# Nanobody design against a putative N-acetyltransferase

The target is a putative N-acetyltransferase from unclassified Methanomassiliicoccales, possibly a single domain of it.

Target sequence: MGVWNEQIVHIRKAVLTDMDELLAIEQACFGNERFDQLVLRNVIVTEGFESFIAHDDAQLVGSAMIYHDKNHGESRIVSIAVMPGRRGKGDGRRFLECLEERALYAGSHRIGLEVRMTNVPAINLYLTSGYEVLGRIHNYFGMGQDALYMEKPLGPM

Starting nanobody, numbered sequentially along the chain: EVQLVESGGGLVQAGGSLRLSCAASGFFSSRAIMTWYRQAPGKEREWVAAISRDGNPTYADSVKGRFTISRDNSKNTVYLQMNSLKPEDTAVYYCNVENLGGTRGVKEYWGQGTQVTVSS

In silico complex, binder last:
Amino acid sequence: MGVWNEQIVHIRKAVLTDMDELLAIEQACFGNERFDQLVLRNVIVTEGFESFIAHDDAQLVGSAMIYHDKNHGESRIVSIAVMPGRRGKGDGRRFLECLEERALYAGSHRIGLEVRMTNVPAINLYLTSGYEVLGRIHNYFGMGQDALYMEKPLGPM
Amino acid sequence: EVQLVESGGGLVQAGGSLRLSCAASGFFSSRAIMTWYRQAPGKEREWVAAISRDGNPTYADSVKGRFTISRDNSKNTVYLQMNSLKPEDTAVYYCNVENLGGTRGVKEYWGQGTQVTVSS
Repeated sequence: MGVWNEQIVHIRKAVLTDMDELLAIEQACFGNERFDQLVLRNVIVTEGFESFIAHDDAQLVGSAMIYHDKNHGESRIVSIAVMPGRRGKGDGRRFLECLEERALYAGSHRIGLEVRMTNVPAINLYLTSGYEVLGRIHNYFGMGQDALYMEKPLGPM
Repeated sequence: EVQLVESGGGLVQAGGSLRLSCAASGFFSSRAIMTWYRQAPGKEREWVAAISRDGNPTYADSVKGRFTISRDNSKNTVYLQMNSLKPEDTAVYYCNVENLGGTRGVKEYWGQGTQVTVSS
């Protein structure tokens, strides 16, 4: 009997027992710019932040992190990271959709992010997902490393 | 660069209160997390309490109900009100900032610490 395999990516909230896998994602995706264990712990445990991890069966896919500013009705994407061997499979969009749903649930009217100007694949993902470029922030990622600020309105105006 | 200066430590009897302050200078992102840690001699550093920019506090179980973290964004200062102090709270208390303003290279910043000693 022929069998086809369906790969199903499962995104869930990260918990402290996920720390080793979260650190592995950071190392693989960000190297010297990785968040360390103290930062990752605080994003998991601090009110206002949410952290997510994803698997396809037992294979680690990536992580995402978001902050909800309830006072201003805004959410801000902190990170979307897809393991290098997983890229090109739509996982970035899966994370983005997850974070937008979380922002809506948190009561946010808009969701924003900062992205390196040289990260064309990420910029294209955001543009095709309804984000607009609203500004440029000089040296945001360090000397000579500018960001684009991008934002999408959410829910009823 | 962020610079942090803790103050308010000292010697107090069990059951007493102290208020720690952490004055910060420099640029903060909208997503910065400010955290108090403590370290007793011969022990590992312990996470105590954290506060987001919105002022949403989170506490370690060992201090819930006794400690209150708060922040004054106009003064760029975080406070730790410590009530019902126990000898087990004796430690050097450190203020930490994790500046998550979108740069992946954002560094943690630490103060020099302030000693809290709780006598029996």

Every structure and every change in binding described here is a computed prediction, and none is a measurement.

## Outer CDR2 and the CDR3 loop

The first mutant, N to S at position 56 in the binder's CDR2, is predicted to be advantageous. Both side chains rest against the target's E47. With serine, the binder's S52 gains a hydrogen bond to the E47 backbone, while its D54 loses contacts with the target's D69 and K70. The smaller residue may let the loop settle closer to E47. This mutant becomes the current lead.

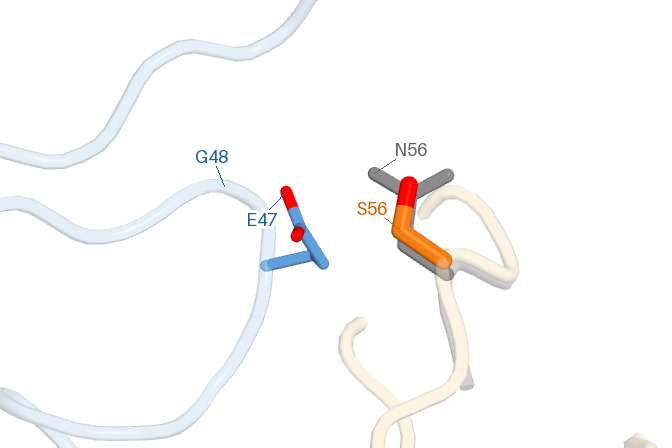
N to S at position 56 beside the target's E47 and G48, with the old side chain in gray, the new one in orange and target residues in blue. Here and below, any dashes link polar atoms that lie close in one sampled model; the description keeps to bonds found in a majority of the models.

Changing E to L at position 98 in CDR3 is predicted to be tolerated, with no net gain. Leucine keeps the packing against the target's V39 and N42 but cannot hydrogen bond to N42. Elsewhere, the binder's T103 gains hydrogen bonds to the target's I77 and E114, while its R31 loses a salt bridge to E114. Gains and losses appear to cancel, and the lead keeps E98.

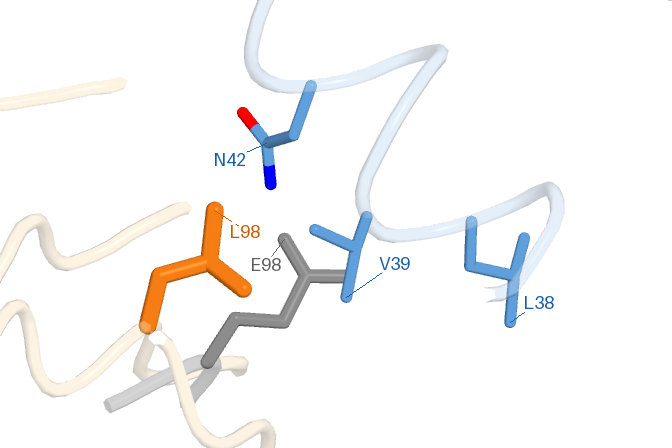
E to L at position 98, with the target's L38, V39 and N42.

R to N at position 104, also in CDR3, is predicted to be damaging. The arginine forms a salt bridge with the target's E26, lies against F30, E33 and F35, and hydrogen bonds to S79. The asparagine mutant yields no reliable docked structure. A short, neutral side chain probably cannot reach past the aromatic rings and pair with the acid, so R104 stays.

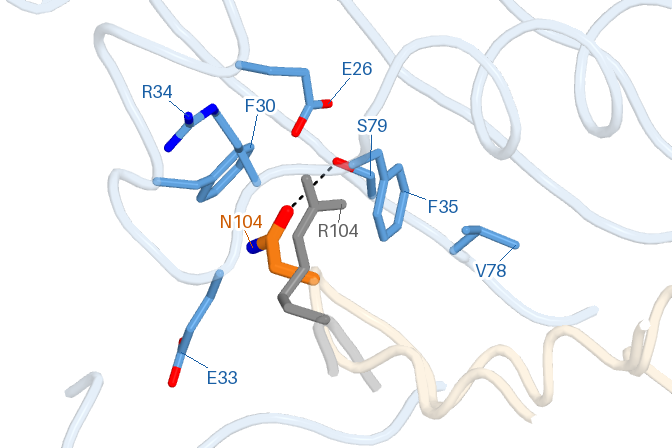
R to N at position 104, with the target's E26, F30, F35 and S79 among the residues shown.

For R to K at position 104, the prediction is neutral. Lysine keeps the salt bridge to the target's E26 and the packing on F30 and F35, although the contacts with E33 and S79 go. The binder's S52 also picks up the target's Y67. A long chain ending in a positive charge seems to be what counts here. The current lead is unchanged.

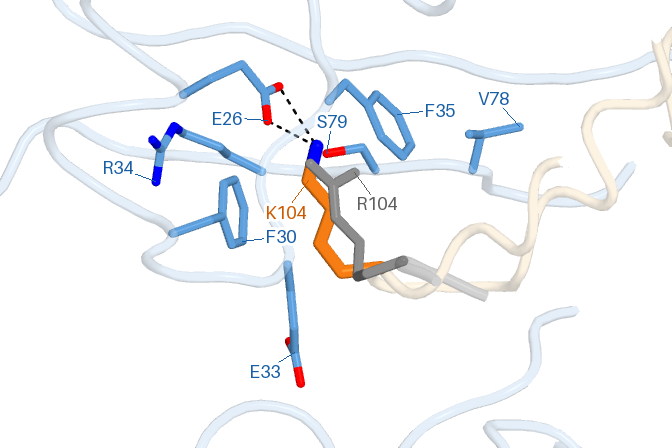
R to K at position 104, near the target's E26, F30, F35 and S79.

## Around the target's T46, F49 and F35

The mutant with I to Y at position 51 in CDR2 is predicted to be damaging. Isoleucine only grazes the target's T46, and with tyrosine the complex cannot be placed with confidence. The contacts do not explain this, though a bulky ring might disturb the nanobody's own packing beneath the loop. I51 is retained.

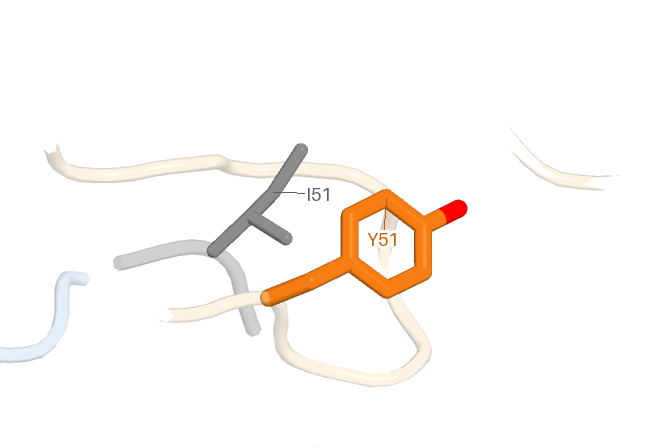
I to Y at position 51, with no target residue near enough to be drawn.

Next door, S to T at position 52 is predicted to be advantageous. Serine hydrogen bonds to the backbone of the target's E47, whereas threonine packs against F49 and Y67. The binder's T58 also loses its hydrogen bond to the target's V45 backbone. Adding a methyl group beside aromatic rings apparently outweighs these polar losses. The current lead now carries S56 and T52.

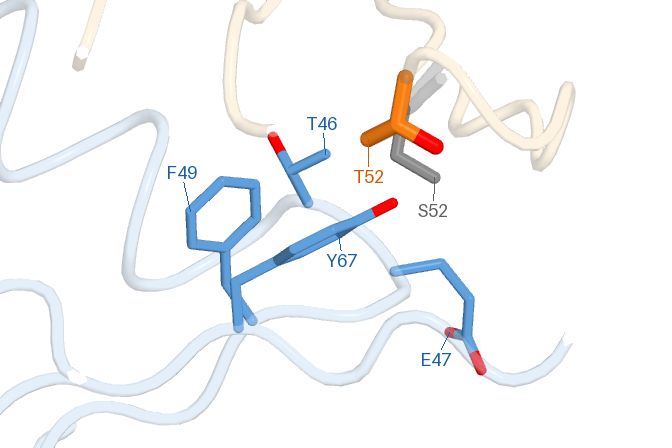
S to T at position 52, with the target's T46, E47, F49 and Y67.

In CDR1, I to Q at position 33 is predicted to be severely damaging. Isoleucine fits against the target's N42, T46 and F49, and no dependable binding mode emerges with glutamine. A flexible, polar amide is probably a poor replacement for a hydrocarbon in this close-packed spot. The change is dropped.

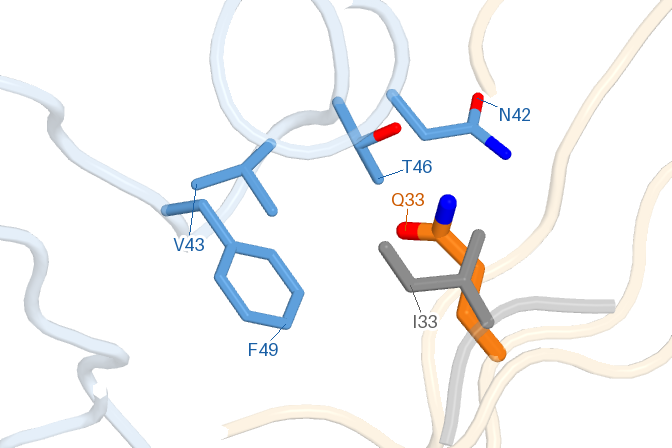
I to Q at position 33, with the mutant laid onto the earlier design's pose beside the target's N42, V43, T46 and F49.

Back in CDR3, R to I at position 104 is also predicted to be severely damaging. Arginine's contacts with the target's E26, F30, E33, F35 and S79 give way to a complex too uncertain to interpret. Isoleucine is hydrophobic, but it is short, branched and uncharged, which suggests that offering the phenylalanines a greasy partner is not enough. The lead keeps R104.

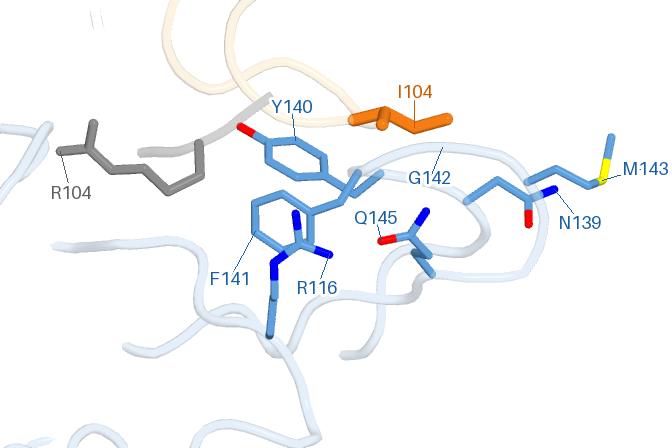
R to I at position 104, with the mutant laid onto the earlier design's pose and the target's R116, N139, Y140 and F141 among the residues drawn.

The conservative change of I to V at position 33 is predicted to be highly damaging. Valine still touches the target's F49 but no longer reaches N42 or T46. As with glutamine, the likely problem is fit: this site seems to need both the nonpolar surface and the full length of isoleucine. I33 remains.

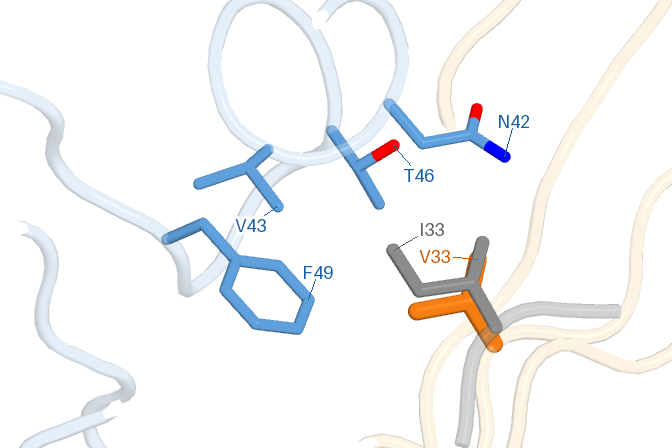
I to V at position 33, with the target's N42, V43, T46 and F49.

## Near the target's Y67, R76 and Y140

Replacing S with W at position 30 in CDR1 is predicted to be damaging. Serine makes only glancing contact with the target's Y67 and R76, and tryptophan packs on both. However, the binder's neighboring R31 loses its own contacts with those same residues. The ring seems to displace an existing interaction rather than add one, and it is not carried forward.

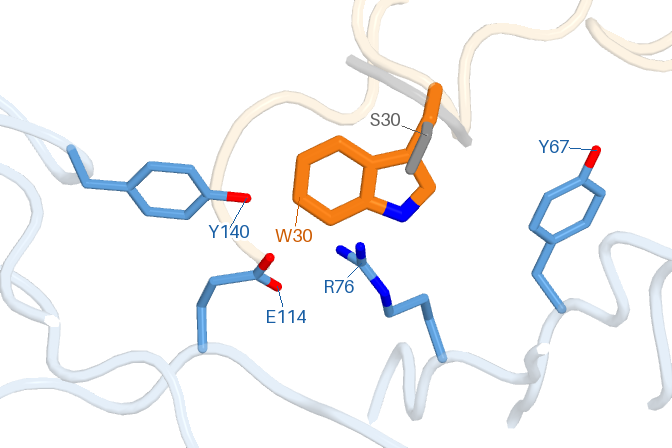
S to W at position 30, with the target's Y67, R76, E114 and Y140.

G to V at position 105 in CDR3 is predicted to be advantageous. Glycine just brushes the target's E33, while valine packs against Y140 and F141. The binder's T103 gains hydrogen bonds to the target's I77 backbone and to E114. In exchange, R31 gives up its bonds to the target's E114 and Y140, and T52 leaves Y67. Valine probably helps both by covering the aromatic rings and by steadying the loop. V105 joins the current lead.

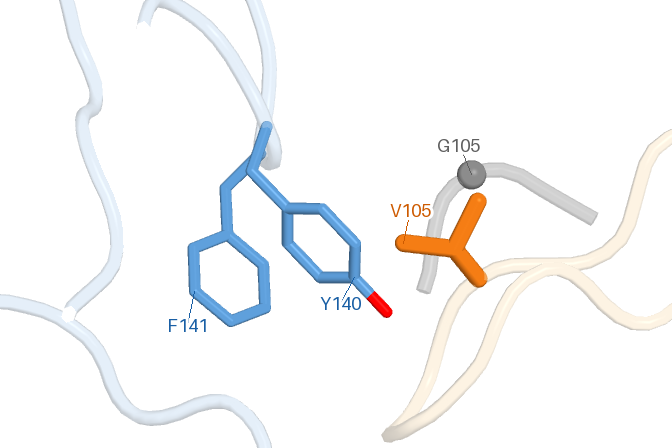
G to V at position 105, with the old binder laid onto the new pose beside the target's Y140 and F141.

A change of S to R at position 30 is predicted to be strongly advantageous. In the current lead, serine scarcely meets the target's Y67 and D69. Arginine forms salt bridges with D69 and E74 and lies against H72. Across the interface, the binder's E98 loses packing on the target's N42 and comes near the like-charged D36. Unlike tryptophan, arginine complements an acidic patch and leaves R31 in contact, which likely explains their different results. This mutant takes over as the current lead.

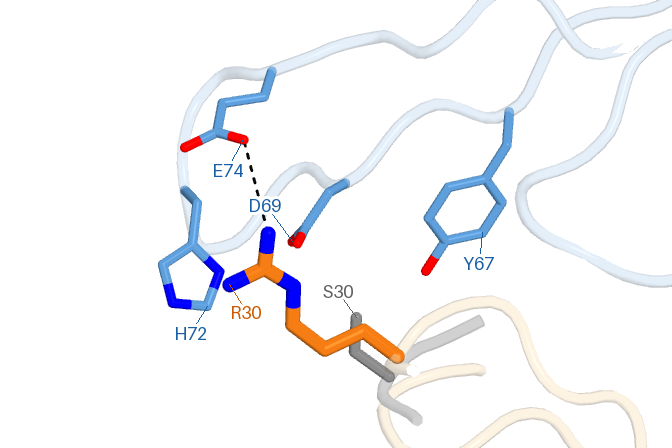
S to R at position 30, with the target's Y67, D69, H72 and E74.

The adjacent change, R to T at position 31, is predicted to be damaging. Arginine packs on the target's Y67 and R76, despite sharing R76's charge. Threonine keeps both contacts and adds F49 and V78, and the binder's T52 and D54 engage Y67. Yet the binder's R30 loses the target's D69 and H72 and moves near R76. The cost probably lies in this displacement of R30, so better local packing does not pay. R31 stays.

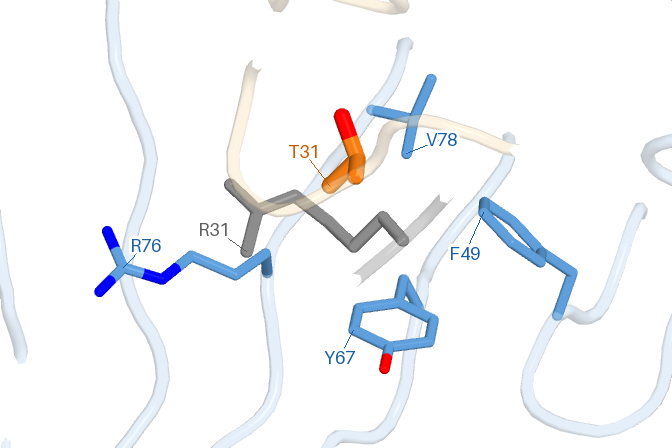
R to T at position 31, with the target's F49, Y67, R76 and V78.

## The CDR3 tip and the CDR2 turn

R to D at position 104 is predicted to be heavily damaging. In the current lead, arginine pairs with the target's E26, packs on F30 and F35, and hydrogen bonds to S79 and to the backbones of E33 and V78. Aspartate leaves the binder without a credible docked position. It is short and would bring negative charge toward E26, consistent with the need for a long, basic residue. The change is discarded.

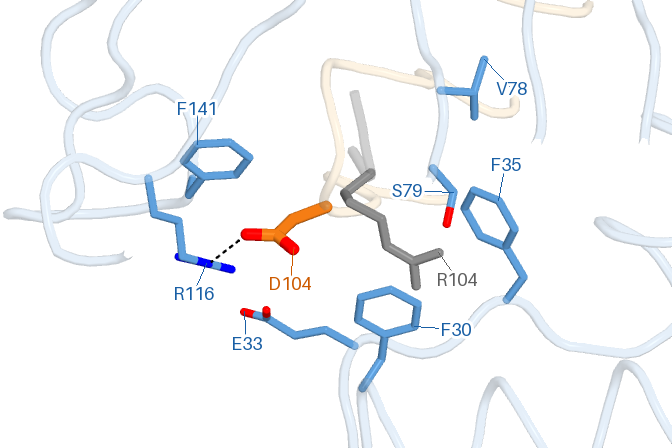
R to D at position 104, with the target's F30, E33, F35, V78 and S79 among the residues shown.

In CDR2, D to S at position 54 is predicted to be tolerated, leaving binding about level. Aspartate sits near the target's like-charged D69, while serine only skims Y67 and N71. Removing the apparent repulsion brings no clear benefit, perhaps because it is weak at this edge of the interface. The lead keeps D54.

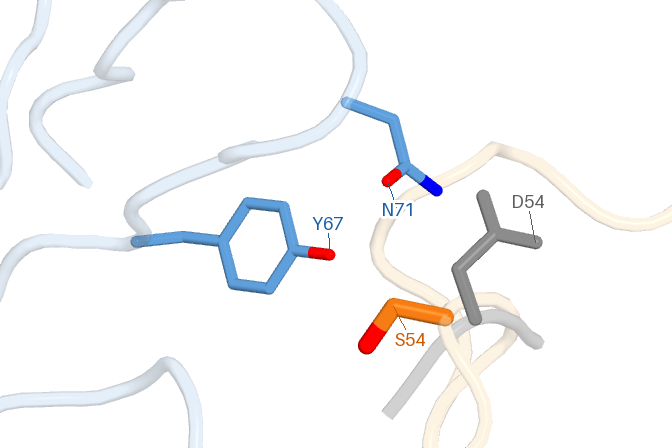
D to S at position 54, with the target's Y67 and N71.

Reverting V to G at position 105 is predicted to be very damaging. The packing on the target's Y140 and F141 disappears, and glycine holds no lasting contact. The binder's T103 loses its bond to the target's I77 backbone, and R30 leaves H72 and nears R76. R31 regains its salt bridge to the target's E114 and T52 returns to Y67, evidently without compensating. This supports the idea that valine organizes the loop as well as adding contact, and V105 stays.

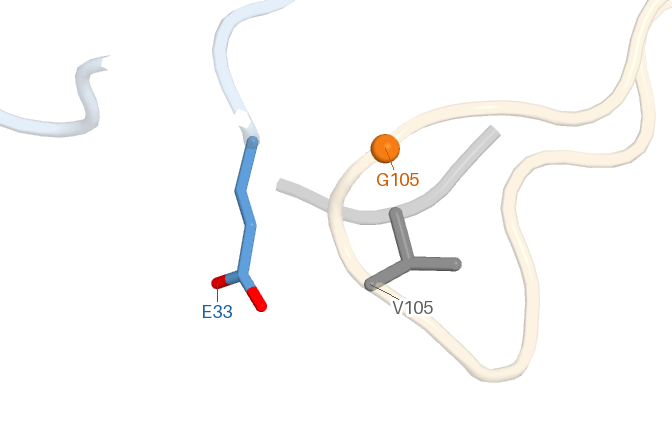
V to G at position 105, with the old binder laid onto the new pose near the target's E33.

With T to V at position 103 in CDR3, the change is predicted to be severely damaging. Threonine hydrogen bonds to the target's I77 backbone and to both the side chain and backbone of E114, while its own backbone bonds to Y140. Valine packs on I77 and L113, but of those bonds it keeps only the backbone pairing with E114. The two residues are nearly the same shape, so the missing hydroxyl is the likely cause. T103 is retained.

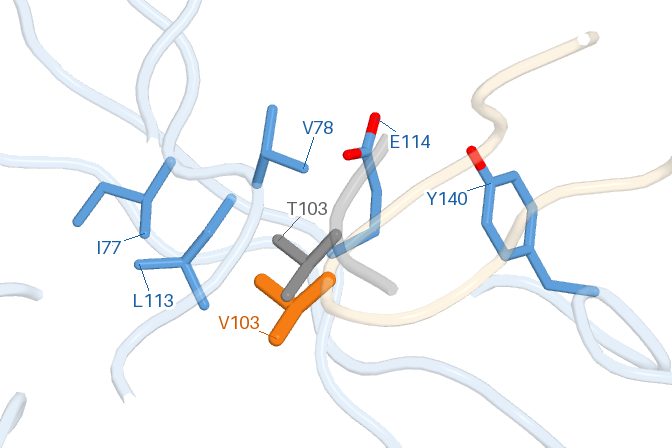
T to V at position 103, with the target's I77, V78, L113, E114 and Y140.

## What this target wants from a binder

The best design overall carries four changes: S to R at position 30, S to T at 52, N to S at 56 and G to V at 105. It is predicted to bind far better than the starting nanobody, and its interface is modelled with confidence.

Final sequence: EVQLVESGGGLVQAGGSLRLSCAASGFFSRRAIMTWYRQAPGKEREWVAAITRDGSPTYADSVKGRFTISRDNSKNTVYLQMNSLKPEDTAVYYCNVENLGGTRVVKEYWGQGTQVTVSS

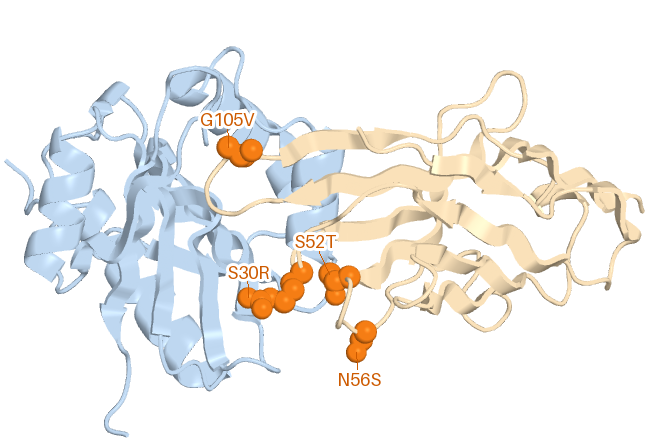
The whole final complex, with the target in pale blue, the binder in pale orange and the side chains that differ from the start as orange spheres.

The predictions favor a CDR3 tip with three distinct chemistries. Position 103 needs a hydroxyl for the target's I77 backbone and E114. Position 104 needs a long, positive side chain, arginine or lysine, to pass the target's F30 and F35 and reach E26. Position 105 does well with a compact hydrophobic residue against the target's Y140 and F141.

In CDR1, the predictions favor arginine at 30 for the target's D69 and E74, arginine at 31 apparently to keep it in position, and isoleucine at 33 against the target's N42, T46 and F49. In CDR2, they favor threonine at 52 beside the target's F49 and a small serine at 56 beside E47. Positions 54 and 98 each accept the one alternative tried. The binder's Y37, W47 and W110 also pack on the target's L38, R41 and V45, but their contribution is untested.

The predictions argue against short or uncharged residues at 104, a smaller or polar residue at 33, bulky aromatics at 30 or 51, glycine at 105 and loss of the hydroxyl at 103. They also disfavor added packing that pushes a neighboring binder residue off its partners.